Client: The site on the ribonuclease VapC is a largely helical surface where greasy side chains lie among charged and polar ones. How does a minibinder cover the first kind while accommodating the second?

Target: MIVLDTNVVSEFMQPDPDGRVHAWLDELRTQEVWTAAPVVAELSLGIALLPVGAKRRLLTENFARVLDGFRERILPFATPDAIEYGRIVAGRRAAGRPISIGDAQIAAIAVRADAVIATRNVRDFEGTGARVVNPWLPEEER

Starting binder: RRRRLSPEARSIYREAVELVRALYEDDDDEDEEEYVRRLERLAERVNDDLVAIAILFGIIAAVLAAAARRQ

Folding the sequences together gives this model.
């Protein structure tokens, strides 16, 4: 179970001269690919902030297609996740390494689901208990 | 047996990368309607394959990230 967040998916579209991300996309078929409610919320807000017009309408329609494509592979942020969230934030503050609200919510969800977070910045989730993979690294270093 | 991306999925990914690159190289508001049409045509090629849907997800996220930077 691999969880995609907003940062990972947007960075997949950046130039990739070494082909590392393309090779990792080839391998997604062997993994269950998921997203999570906090990611949906972030993108929904981004679309809602766009000026009314063709761009907002197009993104609204296609975001609905993305959500339908993930269907039952969108992890919720429920009460047990909220409790885990508190542990994660408190632990990061005690270590002097504060974590953003969005990252902490995703980490809480992933810890409880025993899911792997795909991220370019593994340090953002360090000490949370969440498992992470960096798709930009060679397979032997992940 | 693990399977590689279909030729269609690879084509969609290559075009998506070019569309996103254009976001960062072209600040002209006059071109926005053409960009929206290009995005619409690419989105019509996306089928129910989960990898293609993940690529569409990435395009949306990148467009929104670019819009946030212009503020």
């Amino acid at each position: 179970m691999i969880v995609l967040d907003t940062n990972v998916v947007s960075e997949f579209m950046q130039p990739d001269p070494d082909g590392r991300v393309h090779a990792w996309l080839d391998e997604l078929r062997t993994q269950e690919v998921w997203t999570a409610a906090p990611v949906v919320a972030e993108l929904s807000l981004g679309i809602a902030l766009l000026p009314v017009g063709a761009k907002r309408r197009l993104l609204t329609e296609n975001f609905a297609r993305v959500l339908d494509g993930f269907r039952e592979r969108i992890l919720p942020f429920a009460t047990p996740d909220a409790i885990e969230y508190g542990r994660i934030v408190a632990g990061r503050r005690a270590a002097g390494r504060p974590i953003s609200i969005g990252d902490a919510q995703i980490a809480a969800i992933a810890v409880r689901a025993d899911a792997v977070i795909a991220t370019r910045n593994v340090r953002d989730f360090e000490g949370t208990g969440a498992r992470v993979v960096n798709p930009w690294l060679p397979e032997e270093e992940r | 047996r693990r399977r590689r991306l279909s030729p269609e999925a690879r084509s969609i990914y290559r075009e998506a990368v070019e569309l996103v690159r254009a976001l960062y190289e072209d600040d002209d508001d006059e071109d926005e309607e053409e960009y929206v049409r290009r995005l619409e045509r690419l989105a019509e090629r996306v089928n129910d394959d989960l990898v293609a849907i993940a690529i569409l997800f990435g395009i949306i996220a990148a467009v929104l990230a670019a819009a946030a930077r212009r503020q």

Consultant: All structures and binding effects here are computed, and none is measured. The starting binder lays its third helix across target residues including V9, L43, V66 and F70. Its first helix meets the target's M13 and H22, and its second lies by K55 and L58. Every mutation is in the binder, and each variant is compared with the running best.

Client: What happens with L5M and Y24R?

Consultant: The pair is predicted to be tolerated. In the opening loop, M5 keeps the backbone hydrogen bond to target D26 and adds contact with L25. R24, like the tyrosine, only grazes the target. The starting design remains the running best.

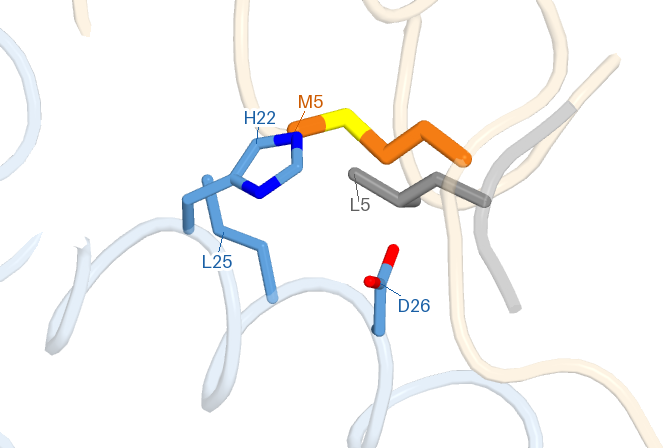
L5M beside target H22, L25 and D26, with the old side chain gray, the new one orange and target residues blue. Throughout, dashed lines are the polar contacts of just the one model drawn; the description keeps to bonds found in a majority of the models.

Client: And R2P with L56Y?

Consultant: That is predicted to be severely damaging. L56, on the third helix, rests against target N62 and V66, while R2 has no lasting contact. The variant cannot be placed reliably on the target, so no new contacts explain the loss.

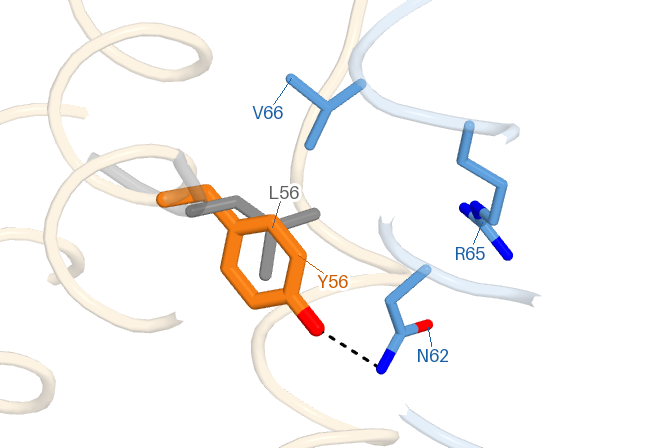
L56Y with target N62, R65 and V66.

Client: What about R2P with Y35L?

Consultant: These are predicted to be tolerated, and neither is kept. P2 reaches target E27 and T30, while position 35 stays out of the interface. Proline alone therefore seems an unlikely cause of the previous loss.

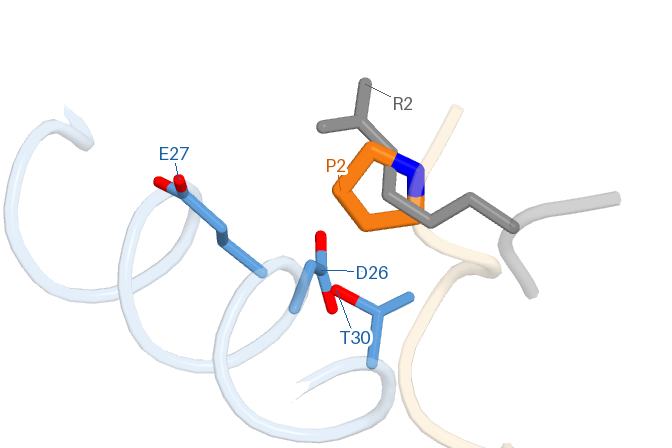
R2P with target D26, E27 and T30.

Client: How do R10E and A61V fare?

Consultant: They too are predicted to be tolerated, leaving the running best unchanged. E10 hydrogen-bonds to target H22, which the arginine simply leans on. V61 extends the alanine's contact with target S10 to T6, V9 and L43, suggesting room for a larger side chain, though neighboring binder contacts slip.

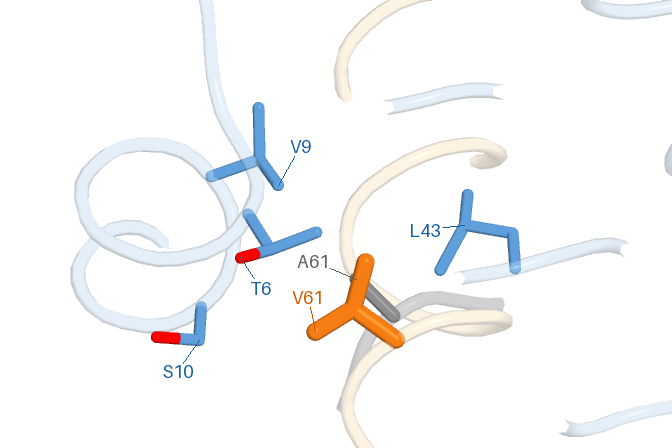
A61V with target T6, V9, S10 and L43.

Client: What of R4N, L39Y and L50F?

Consultant: Together they are predicted to be very damaging. N4 gains a backbone hydrogen bond to target D26, Y39 spreads from L58 to L59 and N62, and F50 adds F70 to V33. However, binder I53 loses target V66, and binder V36 loses K55. The rings may displace their neighbors, but no single mutation can be blamed.

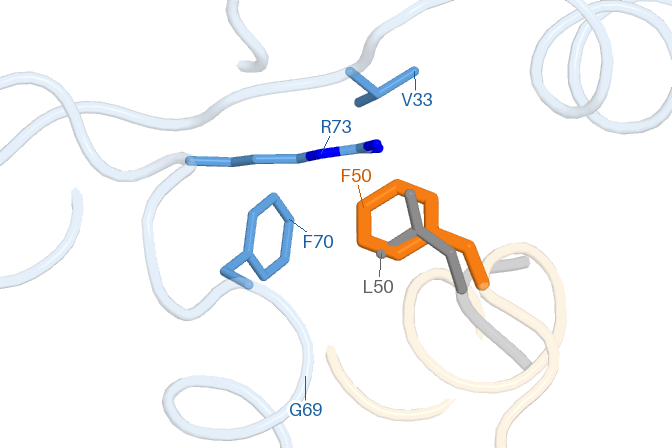
L50F with target V33, G69, F70 and R73.

Client: Suppose L5M is combined with A67E.

Consultant: This variant is predicted to be advantageous and becomes the running best. M5 trades target H22 for L25. Late in the third helix, where alanine only skims target L50, E67 lies against it and forms a salt bridge with K55. Since L5M brings no gain in its earlier pairing, the glutamate is the likelier contributor.

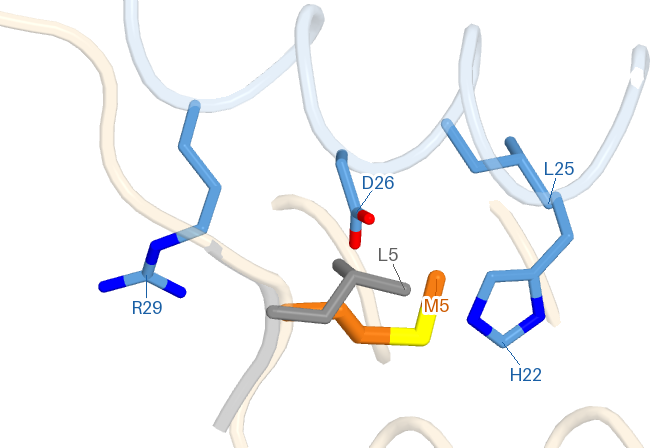
L5M with target H22, L25, D26 and R29.

Client: What do E32Q, A54L and A61L do on that background?

Consultant: They are predicted to be advantageous, and all are carried forward. L54 reaches target V9, F12 and L25, where alanine has no regular contact, and L61 shifts from S10 to T6 and V9. Q32 hydrogen-bonds to target K55 in place of a salt bridge, which binder D29 now supplies. Fuller hydrophobic burial plausibly helps, although the mutations are not separated.

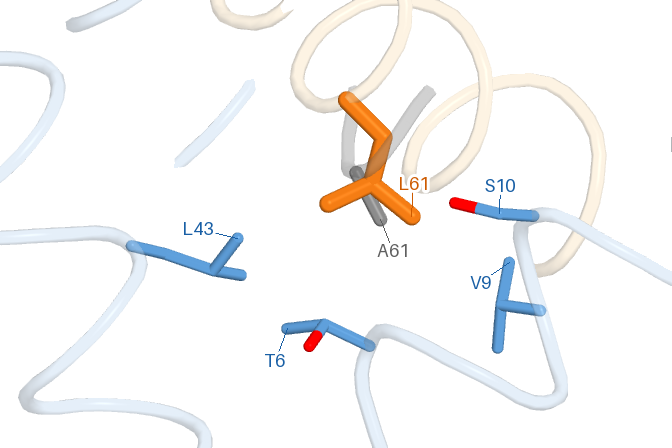
A61L with target T6, V9, S10 and L43.

Client: How about E33M and L56Q?

Consultant: Both together are predicted to be tolerated, so the running best stands. M33 settles against target A54 and L58, which glutamate only brushes. Q56 retains the leucine's contact with target R65 and adds a hydrogen bond to N62, so this position apparently accepts a polar group.

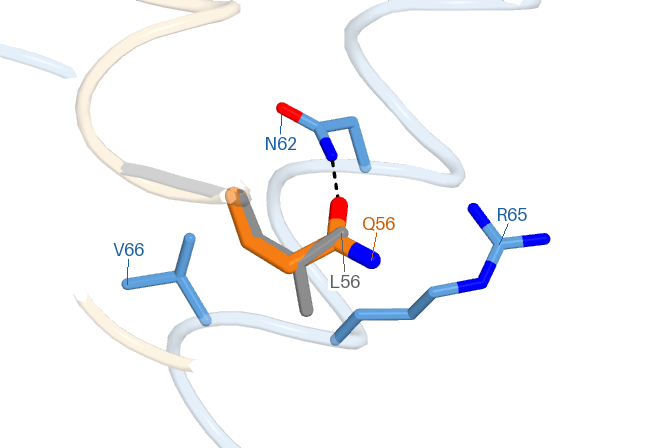
L56Q with target N62, R65 and V66.

Client: And D29H with E67Y?

Consultant: The exchange is predicted to be tolerated and is not adopted. Both positions give up their salt bridges to target K55: H29 hardly reaches it, and Y67 lies against L50 and P51. The ring's nonpolar contact may compensate, and those charge pairs appear dispensable.

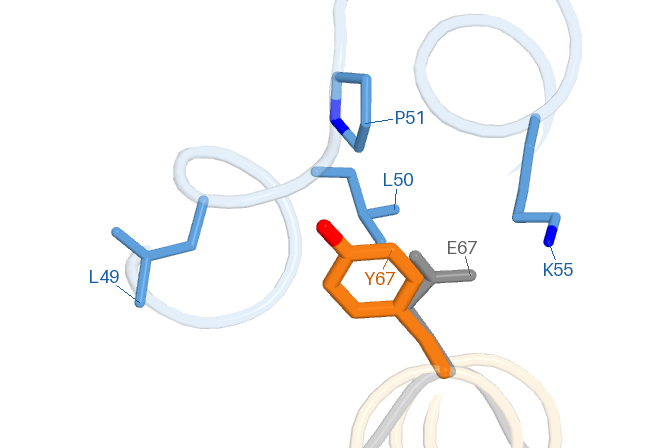
E67Y with target L49, L50, P51 and K55.

Client: What comes of I60M and L64M?

Consultant: This pair on the third helix is predicted to be strongly damaging. M60 keeps target I47, N62 and F63 and adds L43 and L59. M64 keeps G46 and gains L43, but loses L50 and L59. Branched side chains may fit this hydrophobic patch better than flexible methionines, even when those reach additional residues.

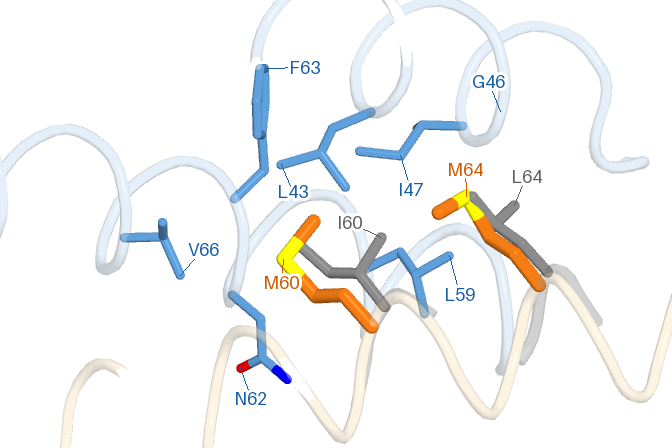
I60M and L64M with target L43, G46, I47, L59, N62, F63 and V66.

Client: What about Y13I and L56Y?

Consultant: They are predicted to be tolerated, and the running best is unchanged. I13 retains target H22 but surrenders the tyrosine's contacts with M13 and L25 and its hydrogen bond to the F12 backbone. Y56 adds a hydrogen bond to target R65, perhaps offsetting that. Tyrosine evidently can fit at 56 on this background.

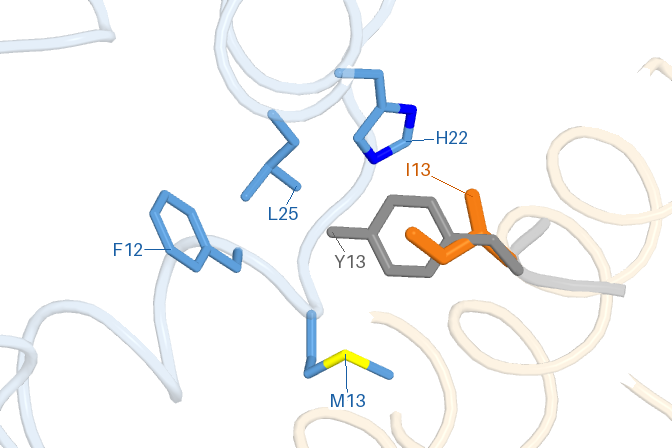
Y13I with target F12, M13, H22 and L25.

Client: And R14L, I59T and L64A?

Consultant: The trio is predicted to be highly damaging. L14 loses a faint contact with target H22, and T59 leaves N62, only grazing M13. A64 retains G46 but cannot reach target L50 or L59. Losing those contacts again suggests that leucine matters at 64, though other mutations accompany it both times.

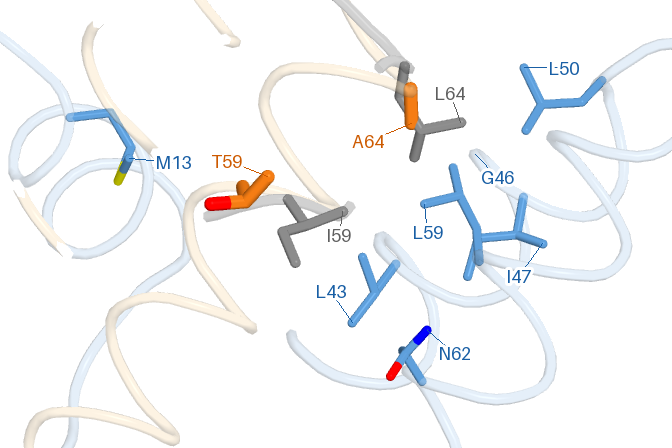
L64A and I59T with target M13, L43, G46, I47, L50, L59 and N62.

Client: How does Y24R do with L56R?

Consultant: The combination is predicted to be advantageous, and both join the running best. R24 skims target M13 and Q14, where tyrosine makes no stable contact. R56 keeps the contact with target R65, despite their like charges, and hydrogen-bonds to N62. Glutamine makes that bond too without a gain, so the contacts do not fully explain this result.

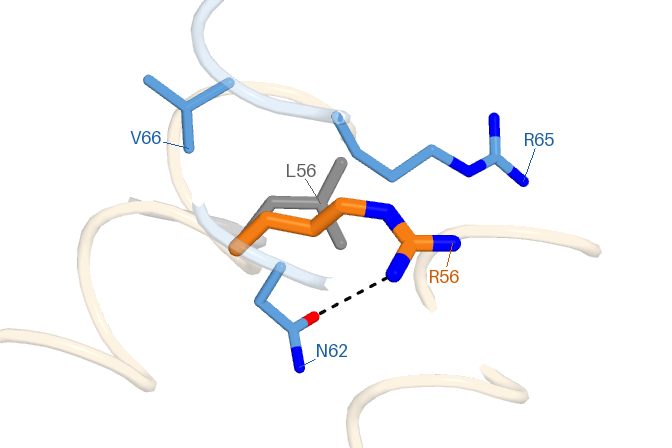
L56R with target N62, R65 and V66.

Client: What follows from V17A and R56Y?

Consultant: These are predicted to be tolerated, but are not retained. On the first helix, A17 keeps target M13 and Q14 and loses P15, which binder E18 picks up. Y56 stays against target R65, shedding both the N62 hydrogen bond and the like-charge pairing, effects that may cancel.

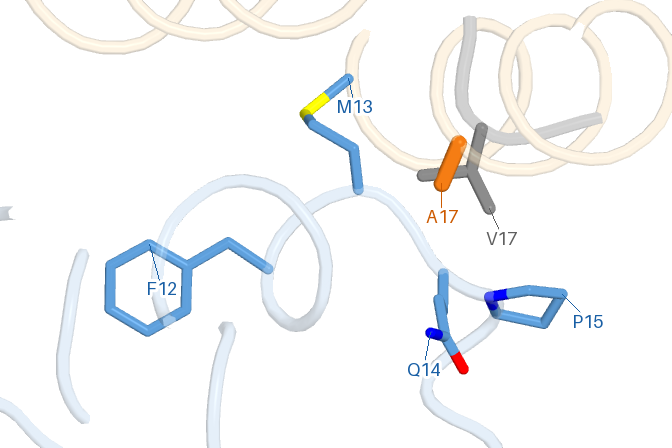
V17A with target F12, M13, Q14 and P15.

Client: And R2P with R56Y?

Consultant: This variant is also predicted to be tolerated, and the running best holds. P2 still touches target E27, without the arginine's salt bridge, and Y56 again rests on R65 without bonding to N62. The same proline and tyrosine are predicted to harm the starting design badly, so their effect seems to depend on the surrounding interface.

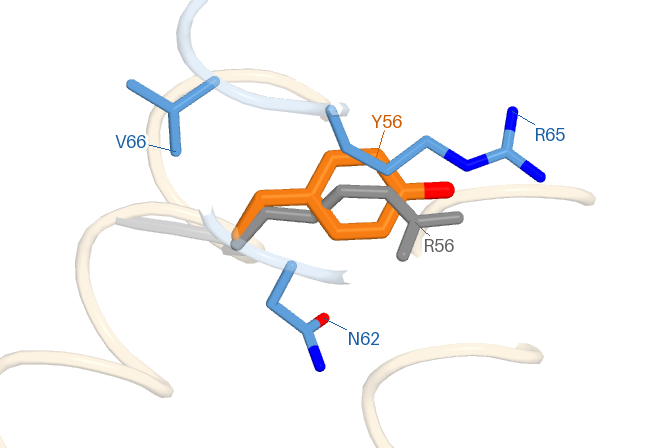
R56Y with target N62, R65 and V66.

Client: What do R14V and I55Y bring?

Consultant: They are predicted to be severely damaging. V14 loses the slight touch on target H22. Y55 presses against target F12 and M13, where isoleucine only brushes M13. Meanwhile binder Y13 loses target M13 and L25, and M5 loses its backbone bond to D26. The ring may crowd this region, but both variants replacing R14 fare badly, so that change could also matter.

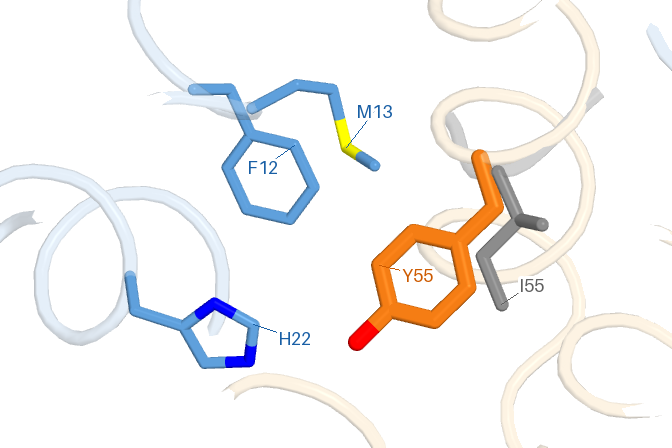
I55Y with target F12, M13 and H22.

Client: How about R3F and E44V?

Consultant: The two are predicted to be tolerated and are not kept. R3 hydrogen-bonds to the backbone of target L25 and L28, whereas F3 only skims D26. Binder R4 takes over those bonds, which probably cushions the change. Position 44 stays clear of the target with either side chain.

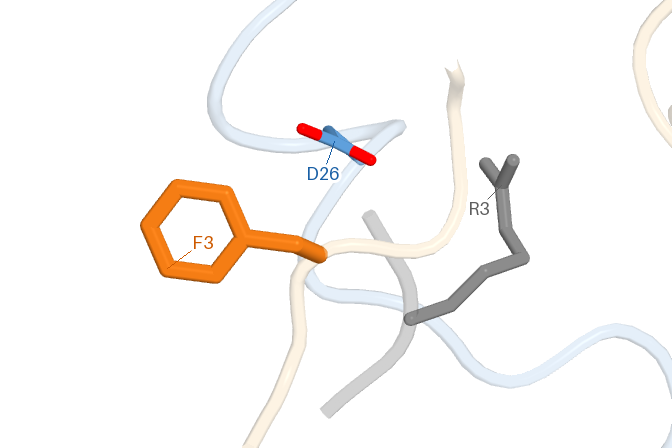
R3F near target D26, with the old binder laid onto the new pose.

Client: Which design is best overall?

Consultant: The one carrying L5M, Y24R, E32Q, A54L, L56R, A61L and A67E. It is predicted to bind far better than the start, and its interface is modelled with confidence.

Final binder: RRRRMSPEARSIYREAVELVRALREDDDDEDQEEYVRRLERLAERVNDDLVAILIRFGIILAVLAAEARRQ

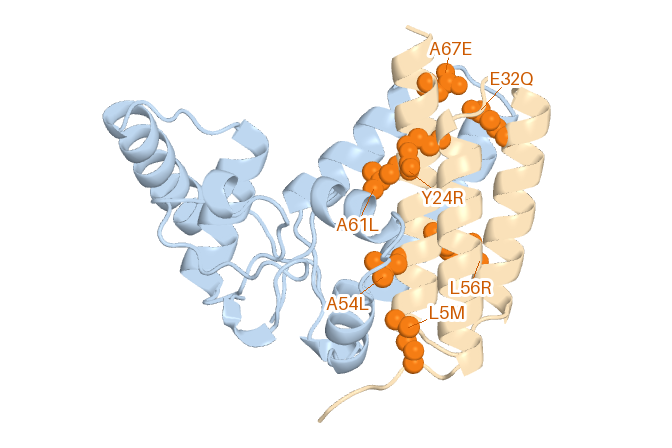
The whole final complex, with the target pale blue, the binder pale orange and side chains that differ from the start as orange spheres.

Client: So what does this target want from a binder?

Consultant: The predictions favor a well-fitted hydrophobic face on the third helix. Binder L54 and L61 cover the region around target V9, F57 spans L43, V66 and F70, I60 meets I47 and F63, and L64 lies against L50 and L59.

The edges allow more variety. Binder position 56, beside target N62 and R65, appears in the best design as arginine, but also accepts glutamine, leucine or, on later backgrounds, tyrosine. Glutamate or tyrosine suits 67, near target L50 and K55. An arginine in the opening loop can hydrogen-bond to the target backbone at L25 and L28.

The predictions argue against methionines at 60 and 64, shrinking 64, adding rings at 39, 50 or 55, and replacing R14, although each warning comes from combined mutations. They favor filling open hydrophobic space while leaving neighboring contacts in place.